Fitting a nanobody to a bacterial histidine phosphatase

How can a nanobody's loops cover a surface that mixes greasy side chains with charged and polar ones? The site on this bacterial histidine phosphatase family protein sets leucines and aromatic rings among arginines, asparagines and glutamines, so a binder must bury hydrophobic surface without stranding polar groups. All structures and binding outcomes here are computational estimates, and none has been measured.

The target sequence is: MLTYKIHILRHGLTQANLEGRYIGRSDPPLCEQGRAQIRELVAECEYPSVQHVYTSPLLRARQTAEMIYPSQEQEAVDKLRELDFGDFEGRTAAQLEHDEAFRAWIAAPPSARTPNGESGTDLLGRAVEALAYIFAQMMEQRMTDVAVVTHGTLIMNLLAAMGLPQRGLLRWNTQPGAGYTLLLTPQMWMRDRKFEVYGQIPFRCM

The starting nanobody is: QVQLVESGGGLVQAEGSLRLSCLVSGDILFIDDMGWYRQAPGKQREFVARIIFDIYIKYADSVRGRFTISKDNSKKTLYLQMGSLQPEDTAVYYCRLLLFREYWGQGTQVTVSS

Co-folded model of the target and the binder:
């Protein structure tokens, strides 16, 4: 039985991240500091060799994938987009401090929907569909190693729900340009909808 | 569940120094985007300092040169070294962790006497 590796990565920093703005559906590019950090990681660390690269369609993810895997063509997968923060997009917590909807959202369980955005349940559902598609492609085409470049909230929700060892959402917080190797087998996936979180990437950083 | 607990506040004379600590407890691998905010009586909470992934550090103009933010990820602790303290620095100081939502501590009182 083959073991399949999905190397899931968070995009690099944008100016919105540095400013503390909610970005989900918004499509800002990497900022210069974000690009510089990715270049440093590529120069000083190792990323796994992969046979194919899947990305979120959002610019920040595609730019990150180009910097880490410049020799690989990218396949955009729409369901790898970040959580849609709806009405909070582009705003900081300070700007939203007195907004009643924001205050209610902060007090609600983590899965609660933003106004005109997505719930955590919506995000997880489409993330699972994306993973199922990717894993099916890997089995059909006999690819043992692929990269998936996506977003922080998606990674946290996916790993919290399906990853072994089972950990809370915030355990899977992910640094820009970094991520995790996921180990999948057909048995674990078909029986349990689970994967192992094998290790952190990149590795061997000097 | 993540909790933030500030410590290190107290009463100090003007021109004195204090070091605030914020311990992050819970099952979290990295303390990435963190900051300090403060609220004086009758005023709005205001930004003091922020540190993001060891890449970006920002200070409010009123504290630049006097305060230094730092963190120790192995101890899951955020620090604020406050020097040259003035009565205007008197406030409750709050630690903040930013992920997909904000997490706040309960605050620690800093009182600077003239």
């Amino acid at each position: 039985m083959l073991t399949y590796k999905i190397h899931i990565l968070r995009h690099g920093l944008t100016q919105a991240n540095l400013e503390g703005r909610y970005i989900g559906r918004s499509d800002p590019p990497l900022c210069e500091q974000g690009r510089a950090q990715i270049r440093e990681l590529v120069a000083e660390c190792e990323y796994p060799s992969v046979q194919h690269v899947y990305t979120s369609p959002l610019l920040r993810a595609r730019q990150t994938a180009e910097m880490i895997y410049p020799s690989q063509e990218q396949e955009a997968v729409d369901k790898l987009r970040e959580l849609d923060f709806g009405d909070f997009e582009g705003r900081t917590a300070a700007q939203l401090e007195h907004d009643e909807a924001f205050r209610a959202w902060i007090a609600a369980p983590p899965s609660a929907r933003t106004p005109n955005g997505e719930s955590g349940t919506d995000l997880l559902g489409r993330a699972v569909e994306a993973l199922a598609y990717i894993f099916a492609q890997m089995m059909e085409q006999r690819m043992t190693d692929v990269a998936v470049v996506t977003h922080g909230t998606l990674i946290m929700n996916l790993l919290a729900a399906m990853g072994l060892p089972q950990r809370g959402l915030l355990r899977w917080n992910t640094q820009p340009g970094a991520g995790y190797t996921l180990l999948l087998t057909p048995q674990m996936w078909m029986r349990d909808r689970k994967f192992e979180v094998y290790g952190q990437i990149p590795f061997r950083c000097m | 569940q993540v909790q933030l607990v500030e410590s290190g506040g107290g009463l100090v004379q003007a021109e004195g120094s204090l070091r605030l600590s914020c311990l992050v407890s819970g099952d979290i691998l990295f303390i990435d985007d963190m900051g300090w905010y403060r609220q004086a009586p009758g005023k709005q909470r205001e930004f003091v300092a922020r540190i993001i992934f060891d890449i970006y550090i920002k200070y409010a103009d009123s504290v630049r040169g006097r305060f230094t933010i730092s963190k120790d990820n192995s101890k899951k602790t955020l620090y604020l070294q406050m020097g040259s303290l003035q009565p205007e620095d008197t406030a409750v100081y709050y630690c903040r962790l930013l992920l997909f939502r904000e997490y706040w501590g309960q605050g620690t009182q800093v009182t600077v006497s003239s």

Numbering runs sequentially along each chain, without an antibody scheme. At the start, the binder's CDR1 loop lies by target Arg167, Arg171 and Gln175, CDR2 by Leu13 and Leu18, and CDR3 by Trp105, Met156 and Leu170. Every swap is in the binder and is made on the best design so far.

What happens in the first trial, Tyr56Arg in CDR2? Predicted binding stays about the same, and the swap is not kept. The tyrosine rests against target Leu18, whereas arginine only grazes Gln15, Leu18 and Gln33. Binder Ile55 gains contact with target Leu13 and Gln33, which may offset the lost ring.

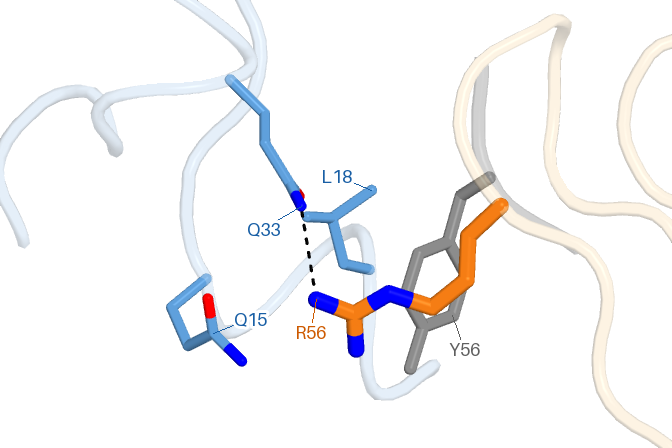
Tyr56Arg beside target Gln15, Leu18 and Gln33, with the old side chain gray, the new one orange and target residues blue. The close-ups each come from a single predicted structure, whose polar contacts are dashed; some don't hold up in repeat predictions, and the text doesn't count them.

What does Phe53Tyr, also in CDR2, do? It is predicted to strengthen binding and is carried forward. The ring stays against target Leu13 and Pro176, leaves Gln175 and now hydrogen-bonds to Arg10, while binder Asp32 gains a hydrogen bond to Gln175. Tyrosine can serve both greasy and polar neighbours, though this comparison cannot show that either new bond causes the gain.

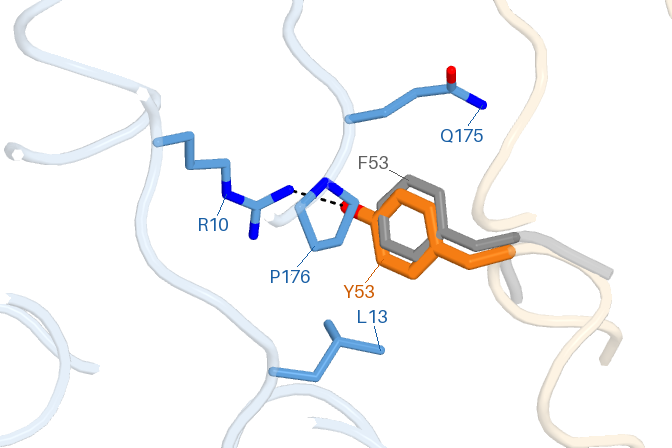
Phe53Tyr with target Arg10, Leu13, Gln175 and Pro176.

How does the design respond to Arg101Ser in CDR3? The swap is predicted to weaken binding, so arginine stays. Arginine lies along target Trp105, Ile106 and Pro110 and hydrogen-bonds to the backbone of Trp105, Ala108 and Pro109. Serine keeps only the Ile106 contact, and is probably too short to cover this patch.

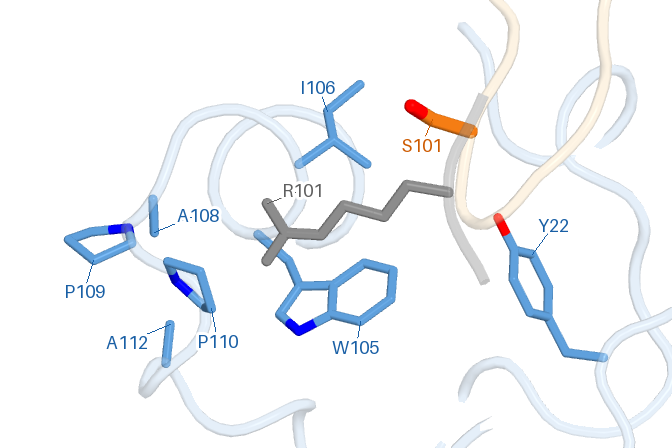
Arg101Ser with target Trp105, Ile106, Ala108, Pro109 and Pro110.

What follows from Asp27Tyr in CDR1? Predicted binding weakens sharply, and the swap is dropped. Aspartate forms salt bridges with target Arg167 and Arg171, and its backbone hydrogen-bonds to that of Arg171. The variant cannot be placed reliably, so its contacts are unknown, but a bulky neutral ring plausibly makes a poor substitute for a carboxylate between two positive charges.

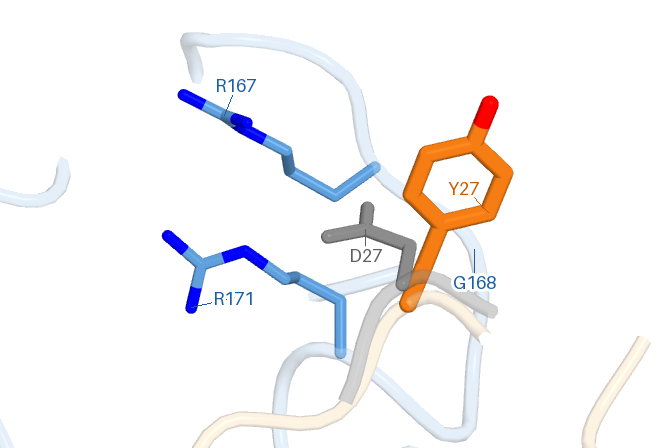
Asp27Tyr near target Arg167, Gly168 and Arg171.

How do Asp27Asn and Asp32Ser fare together in CDR1? The pair is predicted to weaken binding and is set aside. Asparagine keeps the backbone bond to target Arg171 but, lacking charge, loses the salt bridges. Ser32 gives up the hydrogen bond to Gln175 and only brushes Asn173. Either loss could be responsible.

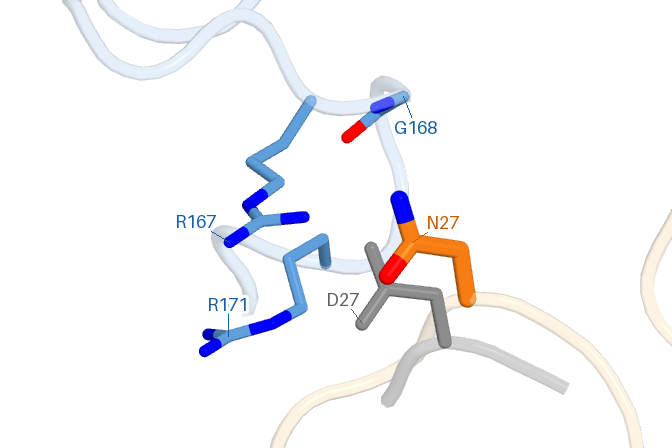
Asp27Asn near target Arg167, Gly168 and Arg171.

What about Asp27Glu in CDR1 with Phe100Glu in CDR3? This trial is predicted to weaken binding greatly, and neither swap survives. No trustworthy arrangement of the complex emerges. Glu27 preserves the charge but lengthens the side chain, while Glu100 puts a charge where phenylalanine met target Phe85 and Pro110. Burying a carboxylate there would be costly, but the two effects cannot be separated.

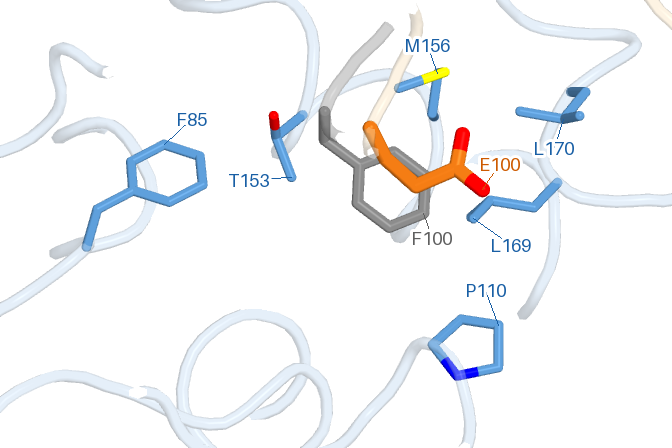
Phe100Glu near target Phe85, Pro110, Thr153 and Met156, with the variant laid onto the earlier design's pose.

What comes of Leu99Ile in CDR3? It is predicted to strengthen binding and joins the best design so far. Isoleucine keeps leucine's contacts with target Leu170 and Asn173 and adds Met156. The two residues are the same size, so branching closer to the backbone seems to fit this largely hydrophobic spot better.

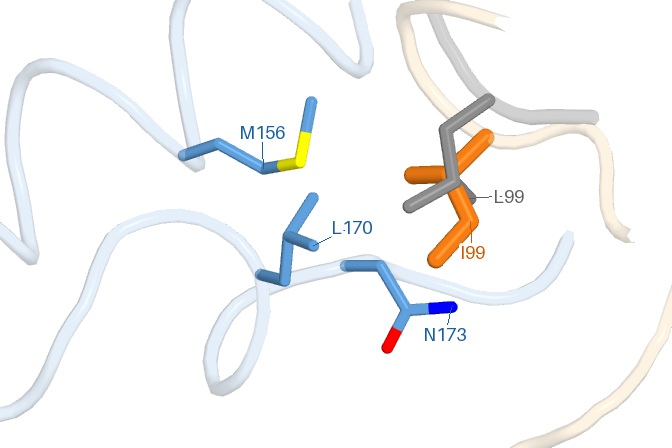
Leu99Ile with target Met156, Leu170 and Asn173.

How does the design take Phe30Tyr in CDR1 with Phe100Leu in CDR3? Together they are predicted to strengthen binding, and both are kept. Tyr30 sits against target Gln175 as phenylalanine did. Leu100 retains Phe85 and Thr153, lets go of Leu83 and Trp105, and picks up Met156. Some contacts elsewhere disappear, so the contacts do not clearly explain the gain, and neither swap can be credited alone.

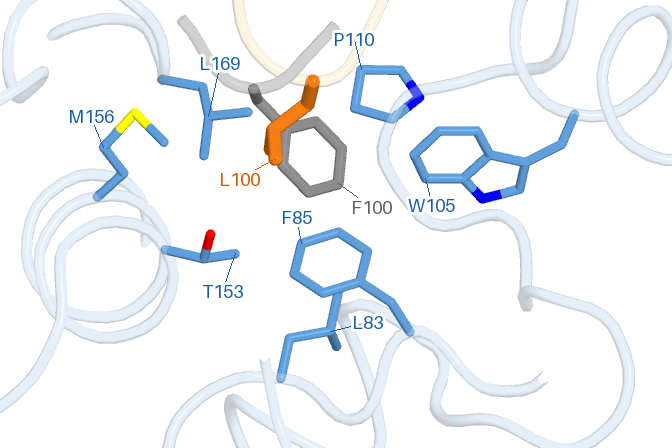
Phe100Leu with target Leu83, Phe85, Trp105, Thr153 and Met156.

What is the effect of Arg101Leu? Predicted binding is essentially unchanged, and the swap is not adopted. Leucine loses arginine's hydrogen bonds to the target backbone and its contact with Pro110, yet still covers Trp105 and Ile106. Set beside the serine result, this suggests that covering that hydrophobic pair matters more than carrying a charge.

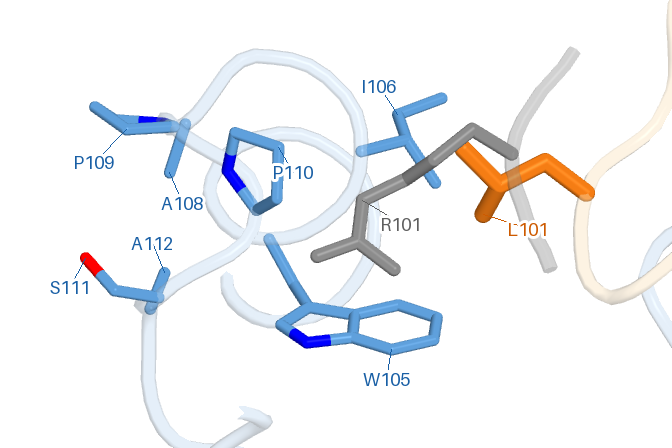
Arg101Leu with target Trp105, Ile106, Pro109 and Pro110.

Where does Ile28Asn in CDR1 lead? It is predicted to weaken binding, so isoleucine remains. Isoleucine only skims target Leu170 and Arg171, and asparagine actually makes closer contact with Leu170. However, neighbouring binder Asp27 loses its salt bridge to Arg167 and its backbone bond to Arg171. Ile28 may therefore help hold the loop in shape for its neighbour.

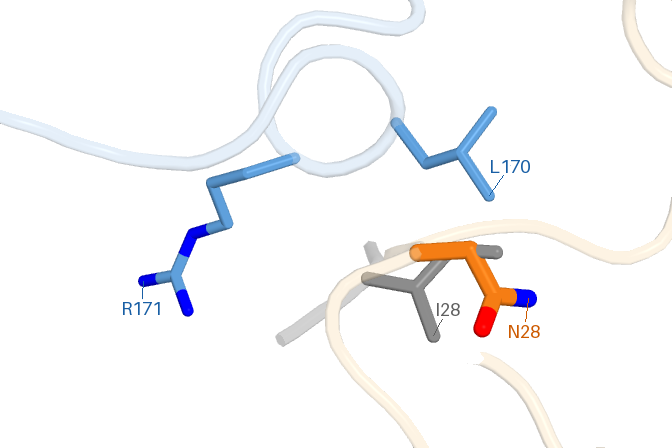
Ile28Asn beside target Leu170 and Arg171.

How does Tyr53Ile compare? Predicted binding is about level, and tyrosine is retained. Isoleucine cannot hydrogen-bond to target Arg10, but it keeps Leu13 and Pro176 and reaches Gln37. Binder Arg50 also gains hydrogen bonds to the backbone of target Asn17 and Leu18. Neither the ring nor its bond to Arg10 appears essential.

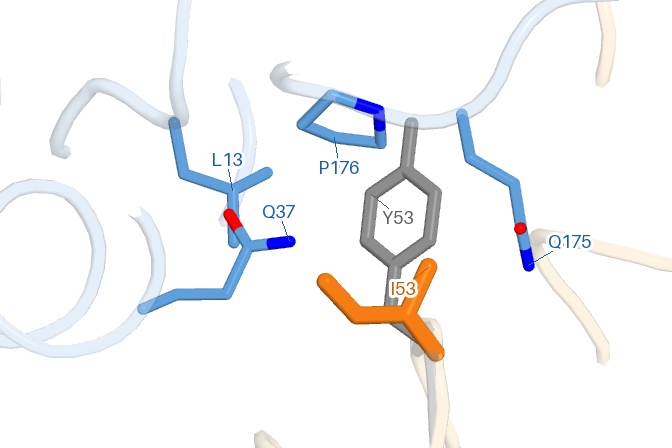
Tyr53Ile with target Leu13, Gln37, Gln175 and Pro176, with the old binder laid onto the new pose.

What does Arg101Ala do? The model predicts weaker binding, and the swap is discarded. Like serine, alanine touches target Ile106 but loses Trp105, Pro110 and the backbone hydrogen bonds. With both short residues faring worse and leucine matching arginine, reaching Trp105 is the likeliest requirement.

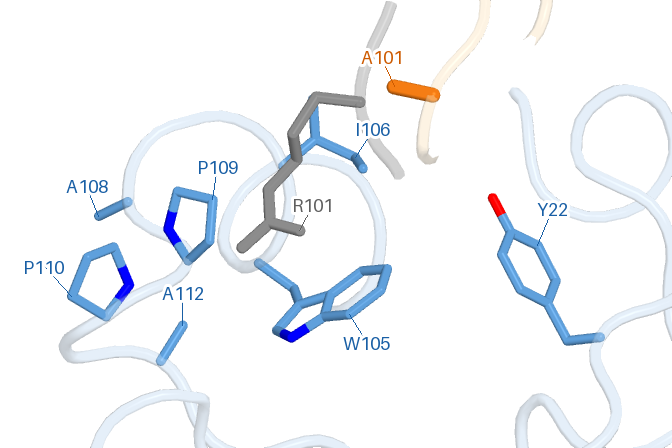
Arg101Ala with target Trp105, Ile106, Pro109 and Pro110.

What happens when Asp27Tyr is tried on the present best design? It is again predicted to weaken binding by a large margin and is dropped. This time contacts can be read: tyrosine lies against target Arg167 and Arg171, but the salt bridges and the backbone hydrogen bond are gone. Merely touching these arginines apparently cannot replace pairing with them.

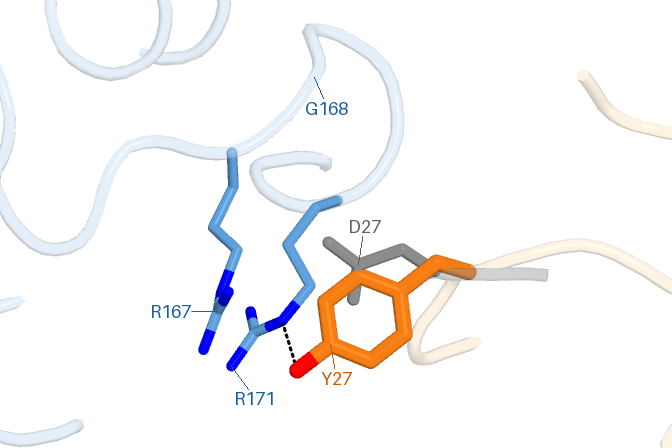
Asp27Tyr with target Arg167, Gly168 and Arg171.

How do Leu29Ile in CDR1 and Tyr53His in CDR2 work out? They leave predicted binding much as it was and are not carried forward. Ile29 meets target Arg171 as leucine did. His53 keeps Leu13 and Pro176 without the bond to Arg10. Binder Tyr30 gains contacts with target Asn173 and Thr174 while Asp32 loses its bond to Gln175, so gains and losses may cancel.

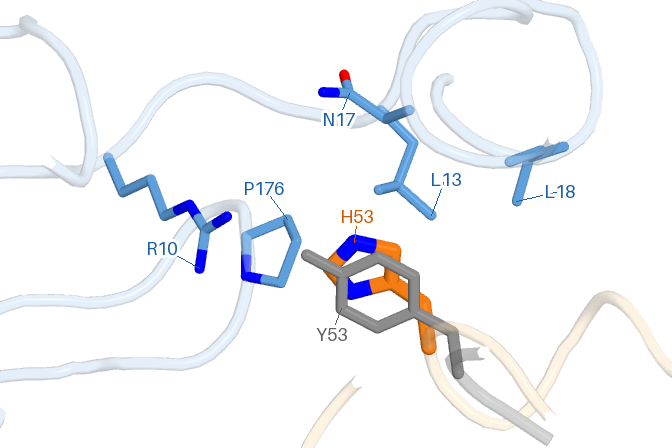
Tyr53His with target Arg10, Leu13, Asn17, Leu18 and Pro176.

And if Leu29Ile is paired with Tyr30Val? This combination is predicted to weaken binding and is left behind. Ile29 still meets target Arg171. Val30 leaves Gln175 for Asn173 and Thr174, making a backbone hydrogen bond to Asn173, and binder Asp32 loses its bond to Gln175. Since Ile29 was tolerated in the previous pair, losing the ring at position 30 is the likelier cause, though it is not tested alone.

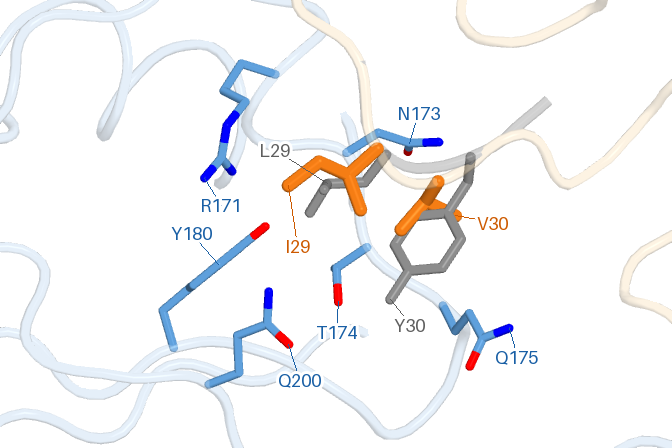
Tyr30Val and Leu29Ile with target Arg171, Asn173, Thr174, Gln175 and Tyr180.

What results from Met34Trp in CDR1 with Arg101Leu? The pair is predicted to strengthen binding, and both swaps are kept. Leu101 again covers target Trp105 and Ile106, while neither methionine nor tryptophan at position 34 makes steady contact with the target. Binder Tyr30 gains Thr174, Pro176 and a backbone bond to Asn173, and the bonds from Asp32 to Gln175 and Tyr53 to Arg10 are lost. Arg101Leu alone made no clear difference on this same background, which points to Trp34, by itself or with Leu101. It may reshape the loops from within, but the contacts do not establish how.

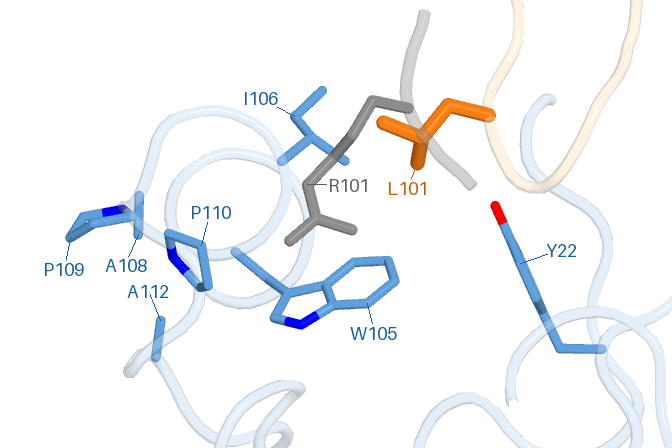
Arg101Leu with target Trp105, Ile106, Pro109 and Pro110.

That design is the best overall, carrying Phe30Tyr, Met34Trp, Phe53Tyr, Leu99Ile, Phe100Leu and Arg101Leu. It is predicted to bind far more strongly than the starting nanobody, and its interface is modelled with confidence.

Its sequence is: QVQLVESGGGLVQAEGSLRLSCLVSGDILYIDDWGWYRQAPGKQREFVARIIYDIYIKYADSVRGRFTISKDNSKKTLYLQMGSLQPEDTAVYYCRLLILLEYWGQGTQVTVSS

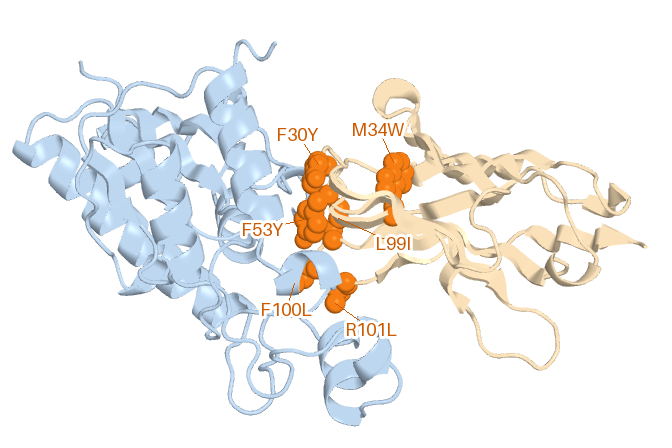
The whole final complex, with the target pale blue, the binder pale orange and the side chains that differ from the start as orange spheres.

So what does this target want from a binder? Most clearly, the predictions favor aspartate at binder position 27, paired with target Arg167 and Arg171, with isoleucine beside it at 28. In CDR3 they favor a hydrophobic run: isoleucine at 99 against target Met156 and Leu170, leucine at 100 against Phe85 and Thr153, and a side chain at 101 long enough to cover Trp105 and Ile106. Position 53 should lie against target Leu13 and Pro176, where tyrosine does better than phenylalanine and isoleucine does about as well as tyrosine. With less certainty, because they come from paired swaps, the predictions favor an aromatic ring at 30 near target Gln175 and tryptophan at 34, away from direct contact.

The changes to avoid, on these predictions, are tyrosine at 27, asparagine at 28 and short side chains at 101. Removing the charges at 27 and 32, or putting glutamate at 27 and 100, is also disfavored, although those swaps are judged only in pairs.